The target was glutaredoxin from Sedimenticola.

Target sequence: MQIELFSSPGCGRCGETAALLEELVLDLDRADIHWRLVDVIEELDYAVALGVLATPAIAIGGRLVHTGAPGRRRLRELIEEAGDG

Starting nanobody, numbered sequentially along the chain: QVQLQESGGGLVQAGGSLRLSCAASGRTDSIQLMAWFRQTPGKEREFVAAIVINDGRILYADSVKGRLTISRGNAKNTVSLQMNVLKPDDTAVYYCAALAEEGEGFIFYWGQGTQVTVSS

Computed backbone of the complex, before any changes:
Amino acid sequence: MQIELFSSPGCGRCGETAALLEELVLDLDRADIHWRLVDVIEELDYAVALGVLATPAIAIGGRLVHTGAPGRRRLRELIEEAGDG
Amino acid sequence: QVQLQESGGGLVQAGGSLRLSCAASGRTDSIQLMAWFRQTPGKEREFVAAIVINDGRILYADSVKGRLTISRGNAKNTVSLQMNVLKPDDTAVYYCAALAEEGEGFIFYWGQGTQVTVSS
Repeated sequence: MQIELFSSPGCGRCGETAALLEELVLDLDRADIHWRLVDVIEELDYAVALGVLATPAIAIGGRLVHTGAPGRRRLRELIEEAGDG
Repeated sequence: QVQLQESGGGLVQAGGSLRLSCAASGRTDSIQLMAWFRQTPGKEREFVAAIVINDGRILYADSVKGRLTISRGNAKNTVSLQMNVLKPDDTAVYYCAALAEEGEGFIFYWGQGTQVTVSS
């Protein structure tokens, strides 16, 4: 499972979401979960192709699943829904 | 809020040139980046070029490097796209985009597009 957090320089909510995601992925302790921070400026093509309209935004498995900064429960739900298949 | 208006599109013969312009209005001090994308019917929008406003860095798609040039325009909050040695494959609607700060995040804003048609 690949989780991507779309971010931009100077985005405070992006930083908060990154910290939450890092903590949650560590708590889940699953070897199959990987995540990366995506700078939308460096990957404009990719961000626009996925339909990113705002940062922060979250994609799982190459699909946009959330726009905005989710809470911990919502972020956990998104991950579990994607892993549950 | 940011509004974007493209201009300069039109019909041109292969090998010709056009200069597109995009003017931003509204909360333009919030803009971090301005960019050009293009789209042909039935395809996804394709990145063309961008300027990062605060440091002046310029980014190009590999497919257009050397033929298309993004620059700041003469008027404030304007960017231009100089298009040289145009080919029929450059035919598309060209969209201006801006990435702008809104609240504690950032939002993409898009113009309405300007048609560029390159005849063979």

Nothing was measured at the bench, and all structures and effects on binding described here were computational predictions.

## Round 1: F108V

The substitution F108V, in the binder's CDR3, was predicted to impair binding severely. Phe108 had rested against Leu44, Val48, Val52 and Leu53 of the target and shared a backbone hydrogen bond with Leu53. With valine, the binder could not be placed reliably, suggesting that a short, branched side chain could not span this hydrophobic patch. The starting design remained the template for the next substitution.

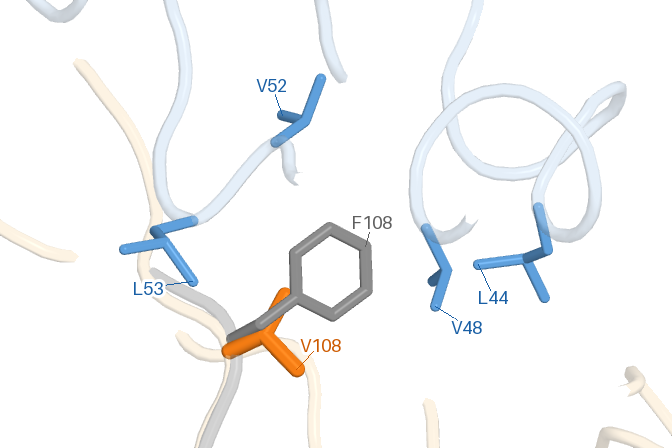
F108V laid onto the earlier pose, with the old side chain in gray, the new one in orange, and target Leu44, Val48, Val52 and Leu53 in blue. Dashes in these pictures mark polar contacts in a single prediction; the discussion ignores those that don't recur across predictions.

## Round 2: I107M

I107M came out ahead in the prediction and became the template. At this CDR3 position, isoleucine had only grazed target Leu53 and Ala54, whereas methionine settled against Ala54. Its longer, unbranched chain probably reached that surface more easily.

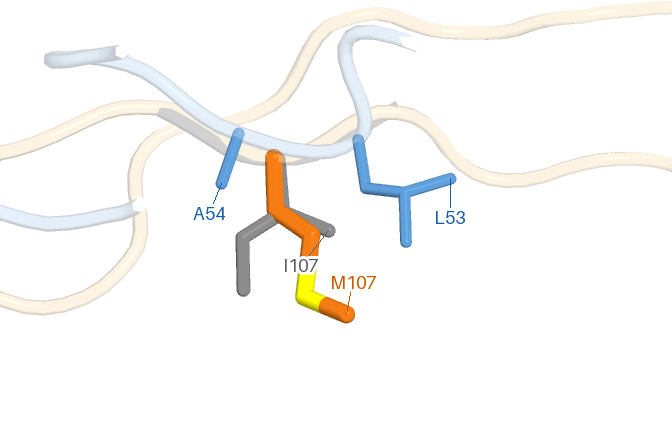
I107M beside target Leu53 and Ala54.

## Round 3: E104G

The modelled interface improved with E104G, which was carried forward. In CDR3, Glu104 had lain against target Arg13, but also near the like charge of target Glu16. Glycine gave up the side chain while retaining the backbone hydrogen bonds to target Gly12 and Arg13. Relief of charge repulsion, greater backbone freedom, or both may have accounted for the gain.

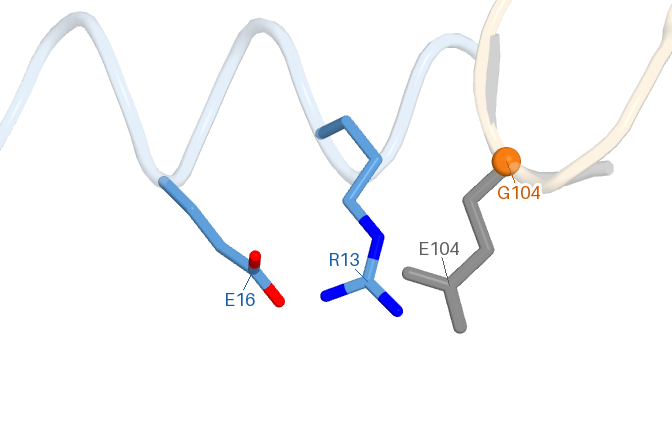
E104G with target Arg13 and Glu16.

## Round 4: M107L

M107L came out behind in the prediction, so methionine stayed. Leucine also lay against target Ala54, and the backbone of binder Gly103 gained a hydrogen bond to target Arg13. These contacts did not explain the setback.

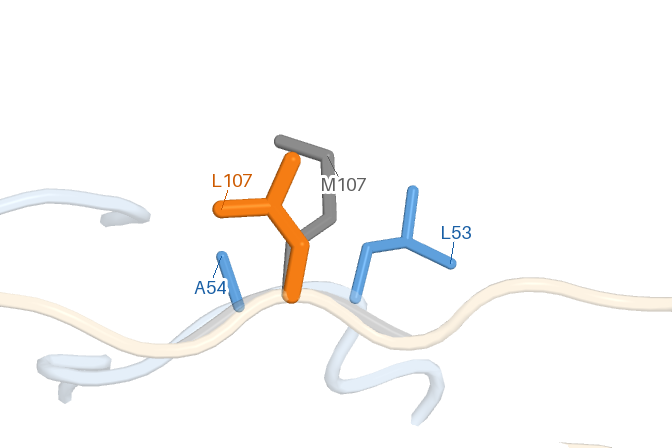
M107L next to target Leu53 and Ala54.

## Round 5: G105D

With G105D, the modelled interface deteriorated sharply, and the template was kept. Gly105 in CDR3 had made only light contact with target Cys11, Arg13 and Thr55. Aspartate formed a salt bridge with Arg13, but binder Gly104 lost its backbone hydrogen bonds to target Gly12 and Arg13, and binder Phe106 lost one to Thr55. The new charge pair apparently came at the cost of the loop's more valuable backbone alignment.

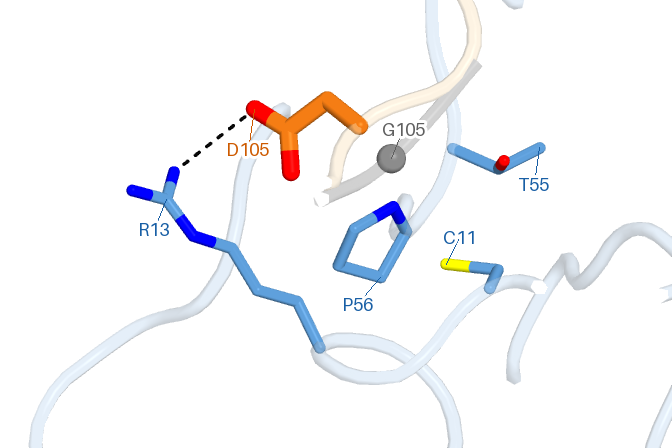
G105D among target Cys11, Arg13, Thr55 and Pro56.

## Round 6: Q32W

Q32W, in CDR1, was predicted to impair binding greatly and was not retained. Glutamine had hydrogen-bonded to the backbone of target Pro9 and leaned on Ile41. Tryptophan lay against Pro9 but kept neither interaction, so its large ring seemed a poor exchange for a well-placed amide.

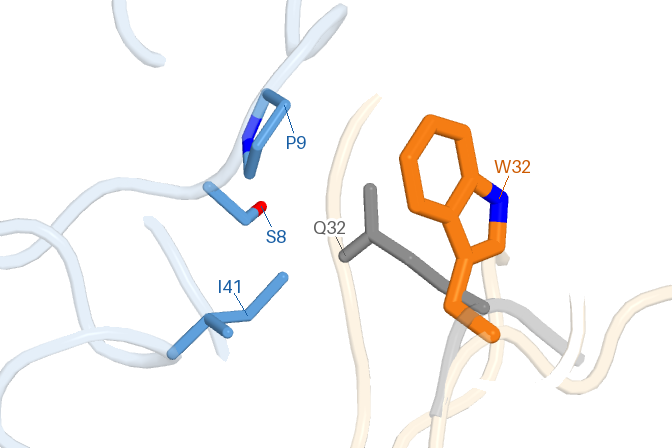
Q32W with target Ser8, Pro9 and Ile41.

## Round 7: L99I

The CDR3 substitution L99I came out behind in the prediction and was set aside. Leucine had skimmed target Ser8, Val40 and Ile41, whereas isoleucine engaged Leu44. Binder Phe106 and Phe108 gained nonpolar contacts, but Phe106 left target Cys11, and binder Gly104 lost its backbone bonds to Gly12 and Arg13. Branching closer to the backbone may have shifted the loop, at a cost that the added packing did not repay.

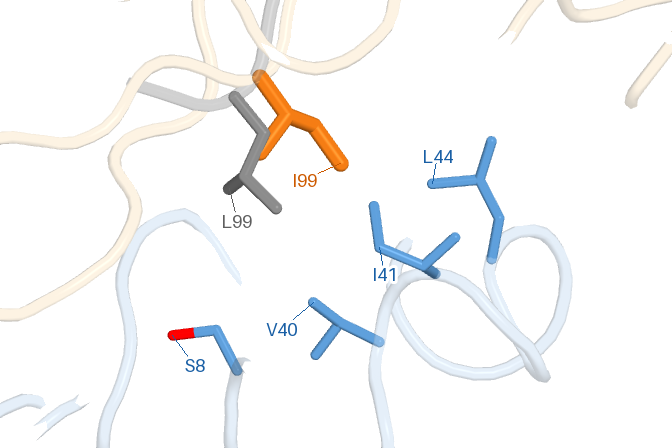
L99I near target Ser8, Val40, Ile41 and Leu44.

## Round 8: G104A

G104A was predicted to impair binding, and glycine was kept. Alanine preserved the backbone bonds to target Gly12 and Arg13 and added packing against Arg13, so no lost contact accounted for the result. Since glycine had also outperformed glutamate, this bend of CDR3 may have favored a conformation most accessible without a side chain.

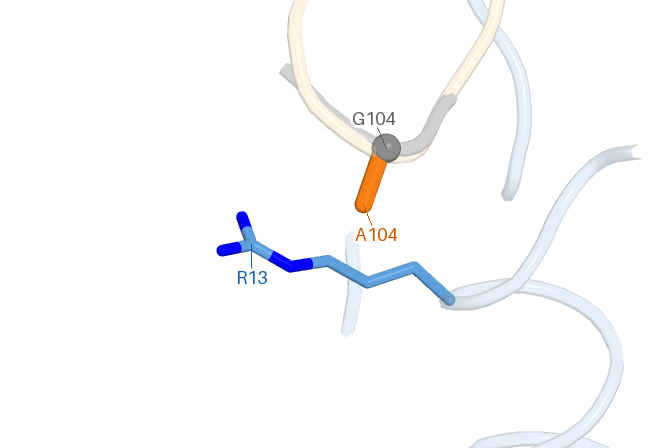
G104A beside target Arg13.

## Round 9: Q32F

Q32F came out far behind the template in the prediction and was dropped. Phenylalanine contacted target Pro9 and Ile41, and binder Gly103 gained a backbone hydrogen bond to target Arg13, but glutamine's bond to the Pro9 backbone disappeared. Both aromatic replacements had lost that bond, pointing to a need for a slender hydrogen-bond donor here.

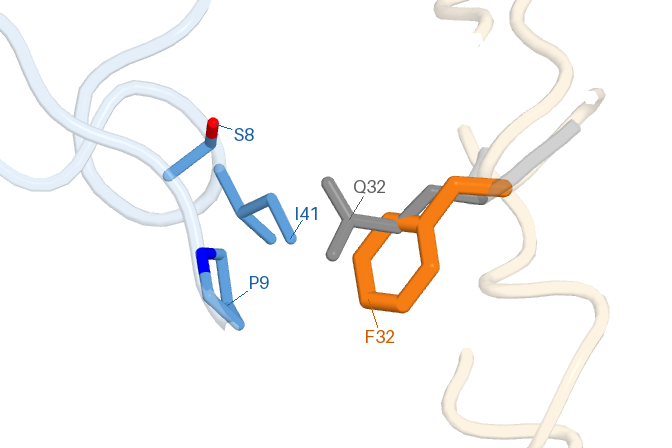
Q32F alongside target Ser8, Pro9 and Ile41.

## Round 10: F108N

The modelled interface deteriorated greatly with F108N, leaving the template unchanged. Asparagine made no stable contact with the target, forfeiting both the hydrophobic packing and the backbone bond to Leu53. The binder shifted: its framework Phe37 moved from target Val48 to Leu53, and its Phe47 from Leu44 and Asp45 to Val48. This suggested that Phe108 anchored the pose in a way a small polar residue could not.

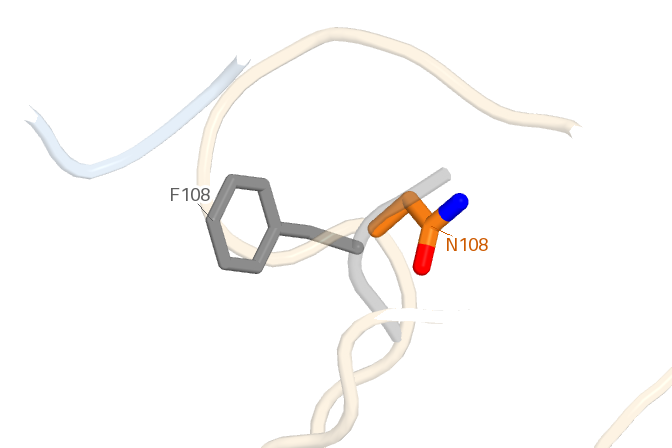
F108N with the old binder laid onto the new pose and no target residue near enough to be drawn.

## Round 11: F106G

F106G was predicted to improve binding and entered the template. The CDR3 ring had lain against target Ser8, Gly10 and Cys11, and its removal left the backbone hydrogen bonds to Thr55 intact. Binder Gln32, Leu99 and Phe108 gained packing against target Pro9, Ile41 and Val40, respectively. Despite its own contacts, the ring had probably kept its neighbors from seating fully.

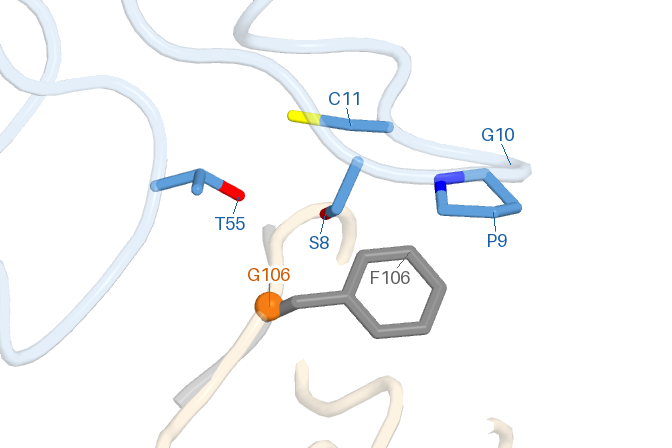
F106G with target Ser8, Pro9, Gly10, Cys11 and Thr55.

## Round 12: F108Y

In the prediction, F108Y came out far behind, so phenylalanine remained. Tyrosine kept the contacts with target Leu44, Val52 and Leu53, including the backbone bond, but lost Val40. That small change hardly explained so large an effect, although the cost of burying a hydroxyl among nonpolar side chains might have.

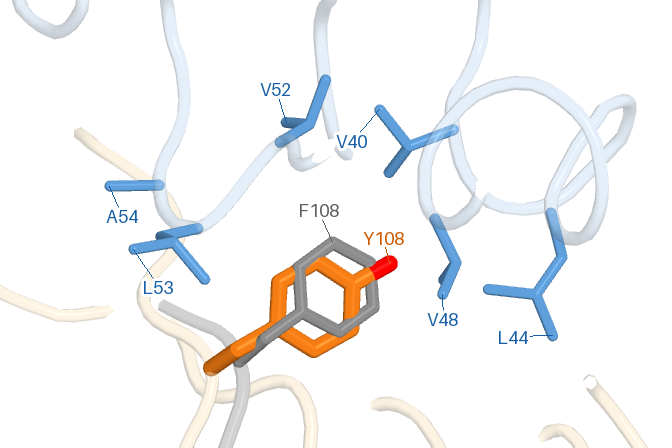
F108Y amid target Val40, Leu44, Val48, Val52, Leu53 and Ala54.

## Round 13: F108K

F108K was predicted to impair binding severely and was discarded. Lysine retained the packing and backbone bond with target Leu53 and hydrogen-bonded to the backbone of target Val52. It no longer packed against Val40, Leu44 or Val52, however, and contacts rearranged elsewhere in the interface. A flexible, charged chain appeared unable to cover the patch as the ring had.

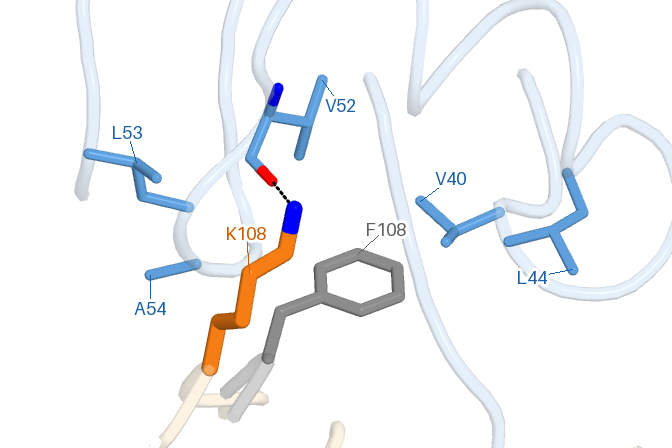
F108K with target Val40, Leu44, Val52, Leu53 and Ala54.

## Round 14: G106Y

G106Y caused a marked deterioration of the modelled interface and was not adopted. Tyrosine kept the backbone bonds to target Thr55 and added contacts with Ser8, Pro9 and Ile41. Meanwhile, binder Gln32 lost both its hydrogen bond and its packing with Pro9, and binder Leu99 parted from Ile41. As with phenylalanine, a ring here seemed to compete with its neighbors for the same surface.

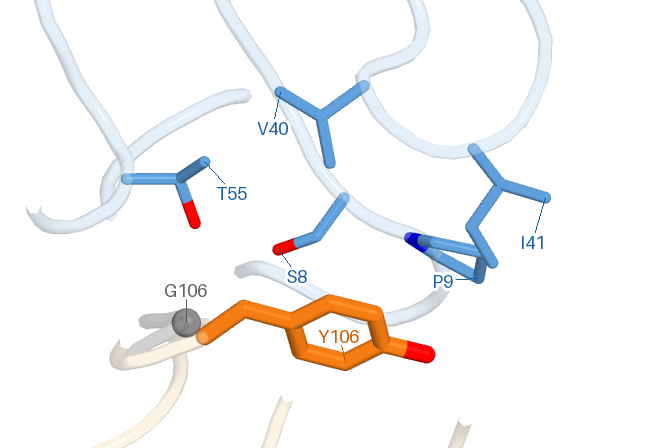
G106Y near target Ser8, Pro9, Val40, Ile41 and Thr55.

## Round 15: V52W

V52W, in the binder's CDR2, came out far behind in the prediction, and valine was retained. Tryptophan pressed against target Ile41, which valine had scarcely reached, but binder Leu33 lost contact with target Leu44. The added bulk may have wedged apart surfaces that already fitted.

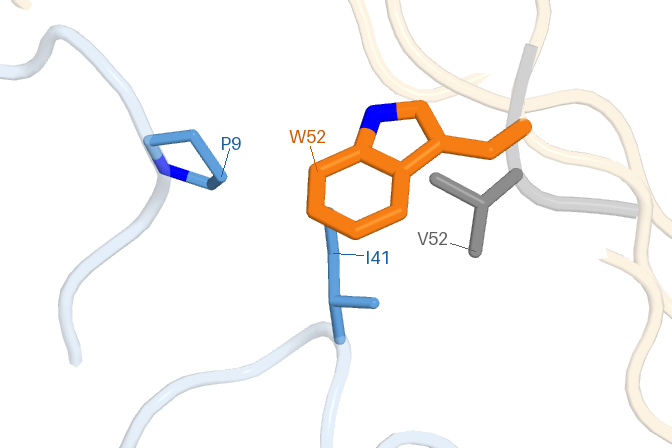
Binder substitution V52W beside target Pro9 and Ile41.

## Round 16: G105S

Predicted binding was essentially unchanged by G105S, and the template kept glycine. Where glycine had brushed target Ser8, Cys11 and Thr55, serine formed a hydrogen bond to the Thr55 backbone. Unlike aspartate, it left the neighboring backbone bonds in place, which probably explained why it was tolerated.

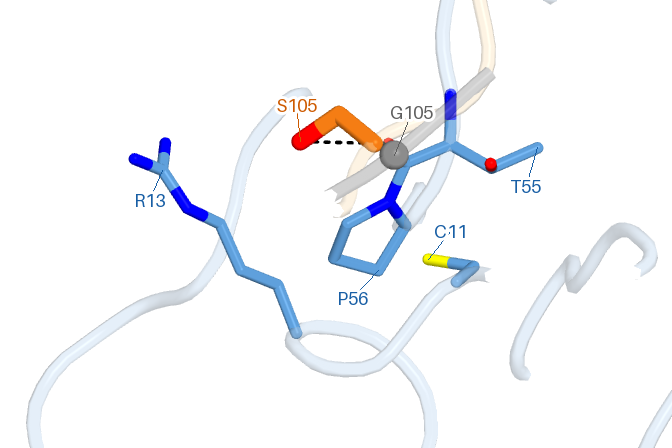
G105S among target Cys11, Arg13, Thr55 and Pro56.

## Round 17: L99P

The modelled interface deteriorated steeply with L99P, which was not carried forward. Leucine had rested on target Ile41, whereas proline found no lasting contact. Further along CDR3, Met107 lost target Ala54 and Phe108 lost target Val52. Proline's constrained backbone may have reshaped the loop, consistent with the distant disturbances seen with isoleucine.

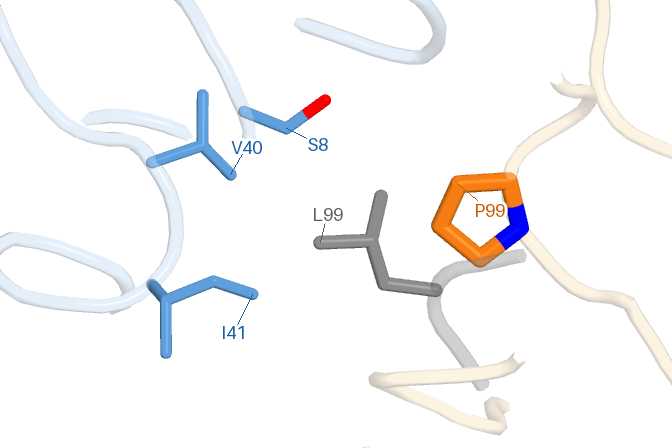
L99P with target Ser8, Val40 and Ile41.

## Round 18: R57N

R57N came out about level in the prediction, and the template stood. Arg57 in CDR2 had formed a salt bridge with target Glu42, while asparagine did not consistently reach the target. The bridge apparently contributed little, as is common when water competes for a charge pair.

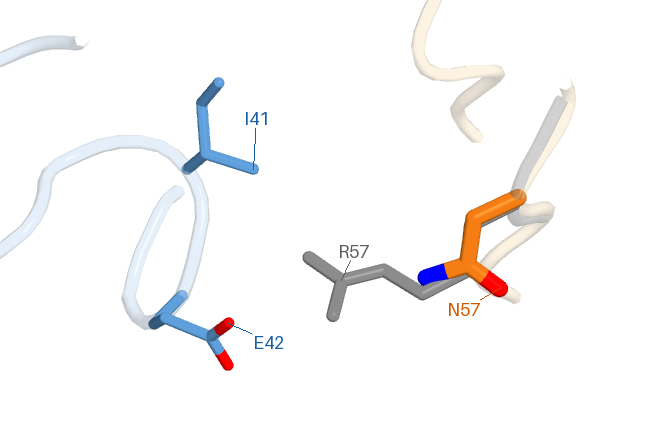
R57N near target Ile41 and Glu42.

## Round 19: L59F

L59F made no appreciable difference to predicted binding and was not taken up. At this CDR2 position, phenylalanine lay against target Ile41, which leucine had only just reached. There seemed to be room for the ring, but the extra contact brought no evident benefit.

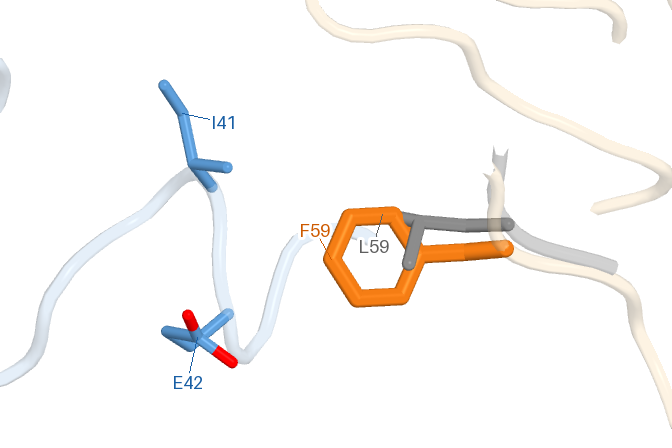
L59F beside target Ile41 and Glu42.

## The resulting design

The best design carried I107M/E104G/F106G. It came out far ahead of the starting nanobody in the prediction, with a confidently modelled interface.

Final sequence: QVQLQESGGGLVQAGGSLRLSCAASGRTDSIQLMAWFRQTPGKEREFVAAIVINDGRILYADSVKGRLTISRGNAKNTVSLQMNVLKPDDTAVYYCAALAEEGGGGMFYWGQGTQVTVSS

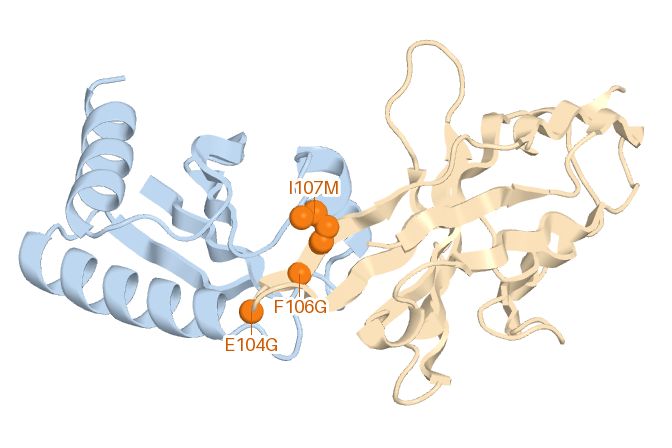
The whole final complex, with the target in pale blue, the binder in pale orange and the side chains that differ from the start as orange spheres.

The predictions favored a binder anchored by Phe108 on the target's hydrophobic patch of Val40, Leu44, Val52 and Leu53. Smaller, polar and charged replacements, and even tyrosine, all fared much worse. Binder Leu33, Phe37, Phe47 and Trp110 together covered target Ile41, Leu44 and Val48, although these positions were never varied. Glutamine was preferred at binder position 32, where it bonded to the target's Pro9 backbone, leucine at 99 against Ile41, and methionine at 107 against Ala54.

At binder positions 104 and 106 the predictions favored glycine, with the backbone supplying the hydrogen bonds to target Gly12, Arg13 and Thr55. Position 105 accepted glycine or serine, and positions 57 and 59 tolerated the substitutions tried. The changes to avoid in the binder were aromatic bulk at 32, 52 or 106, aspartate at 105, and isoleucine or proline at 99. Added contacts generally did not pay in the models when they displaced existing hydrogen bonds or hydrophobic packing.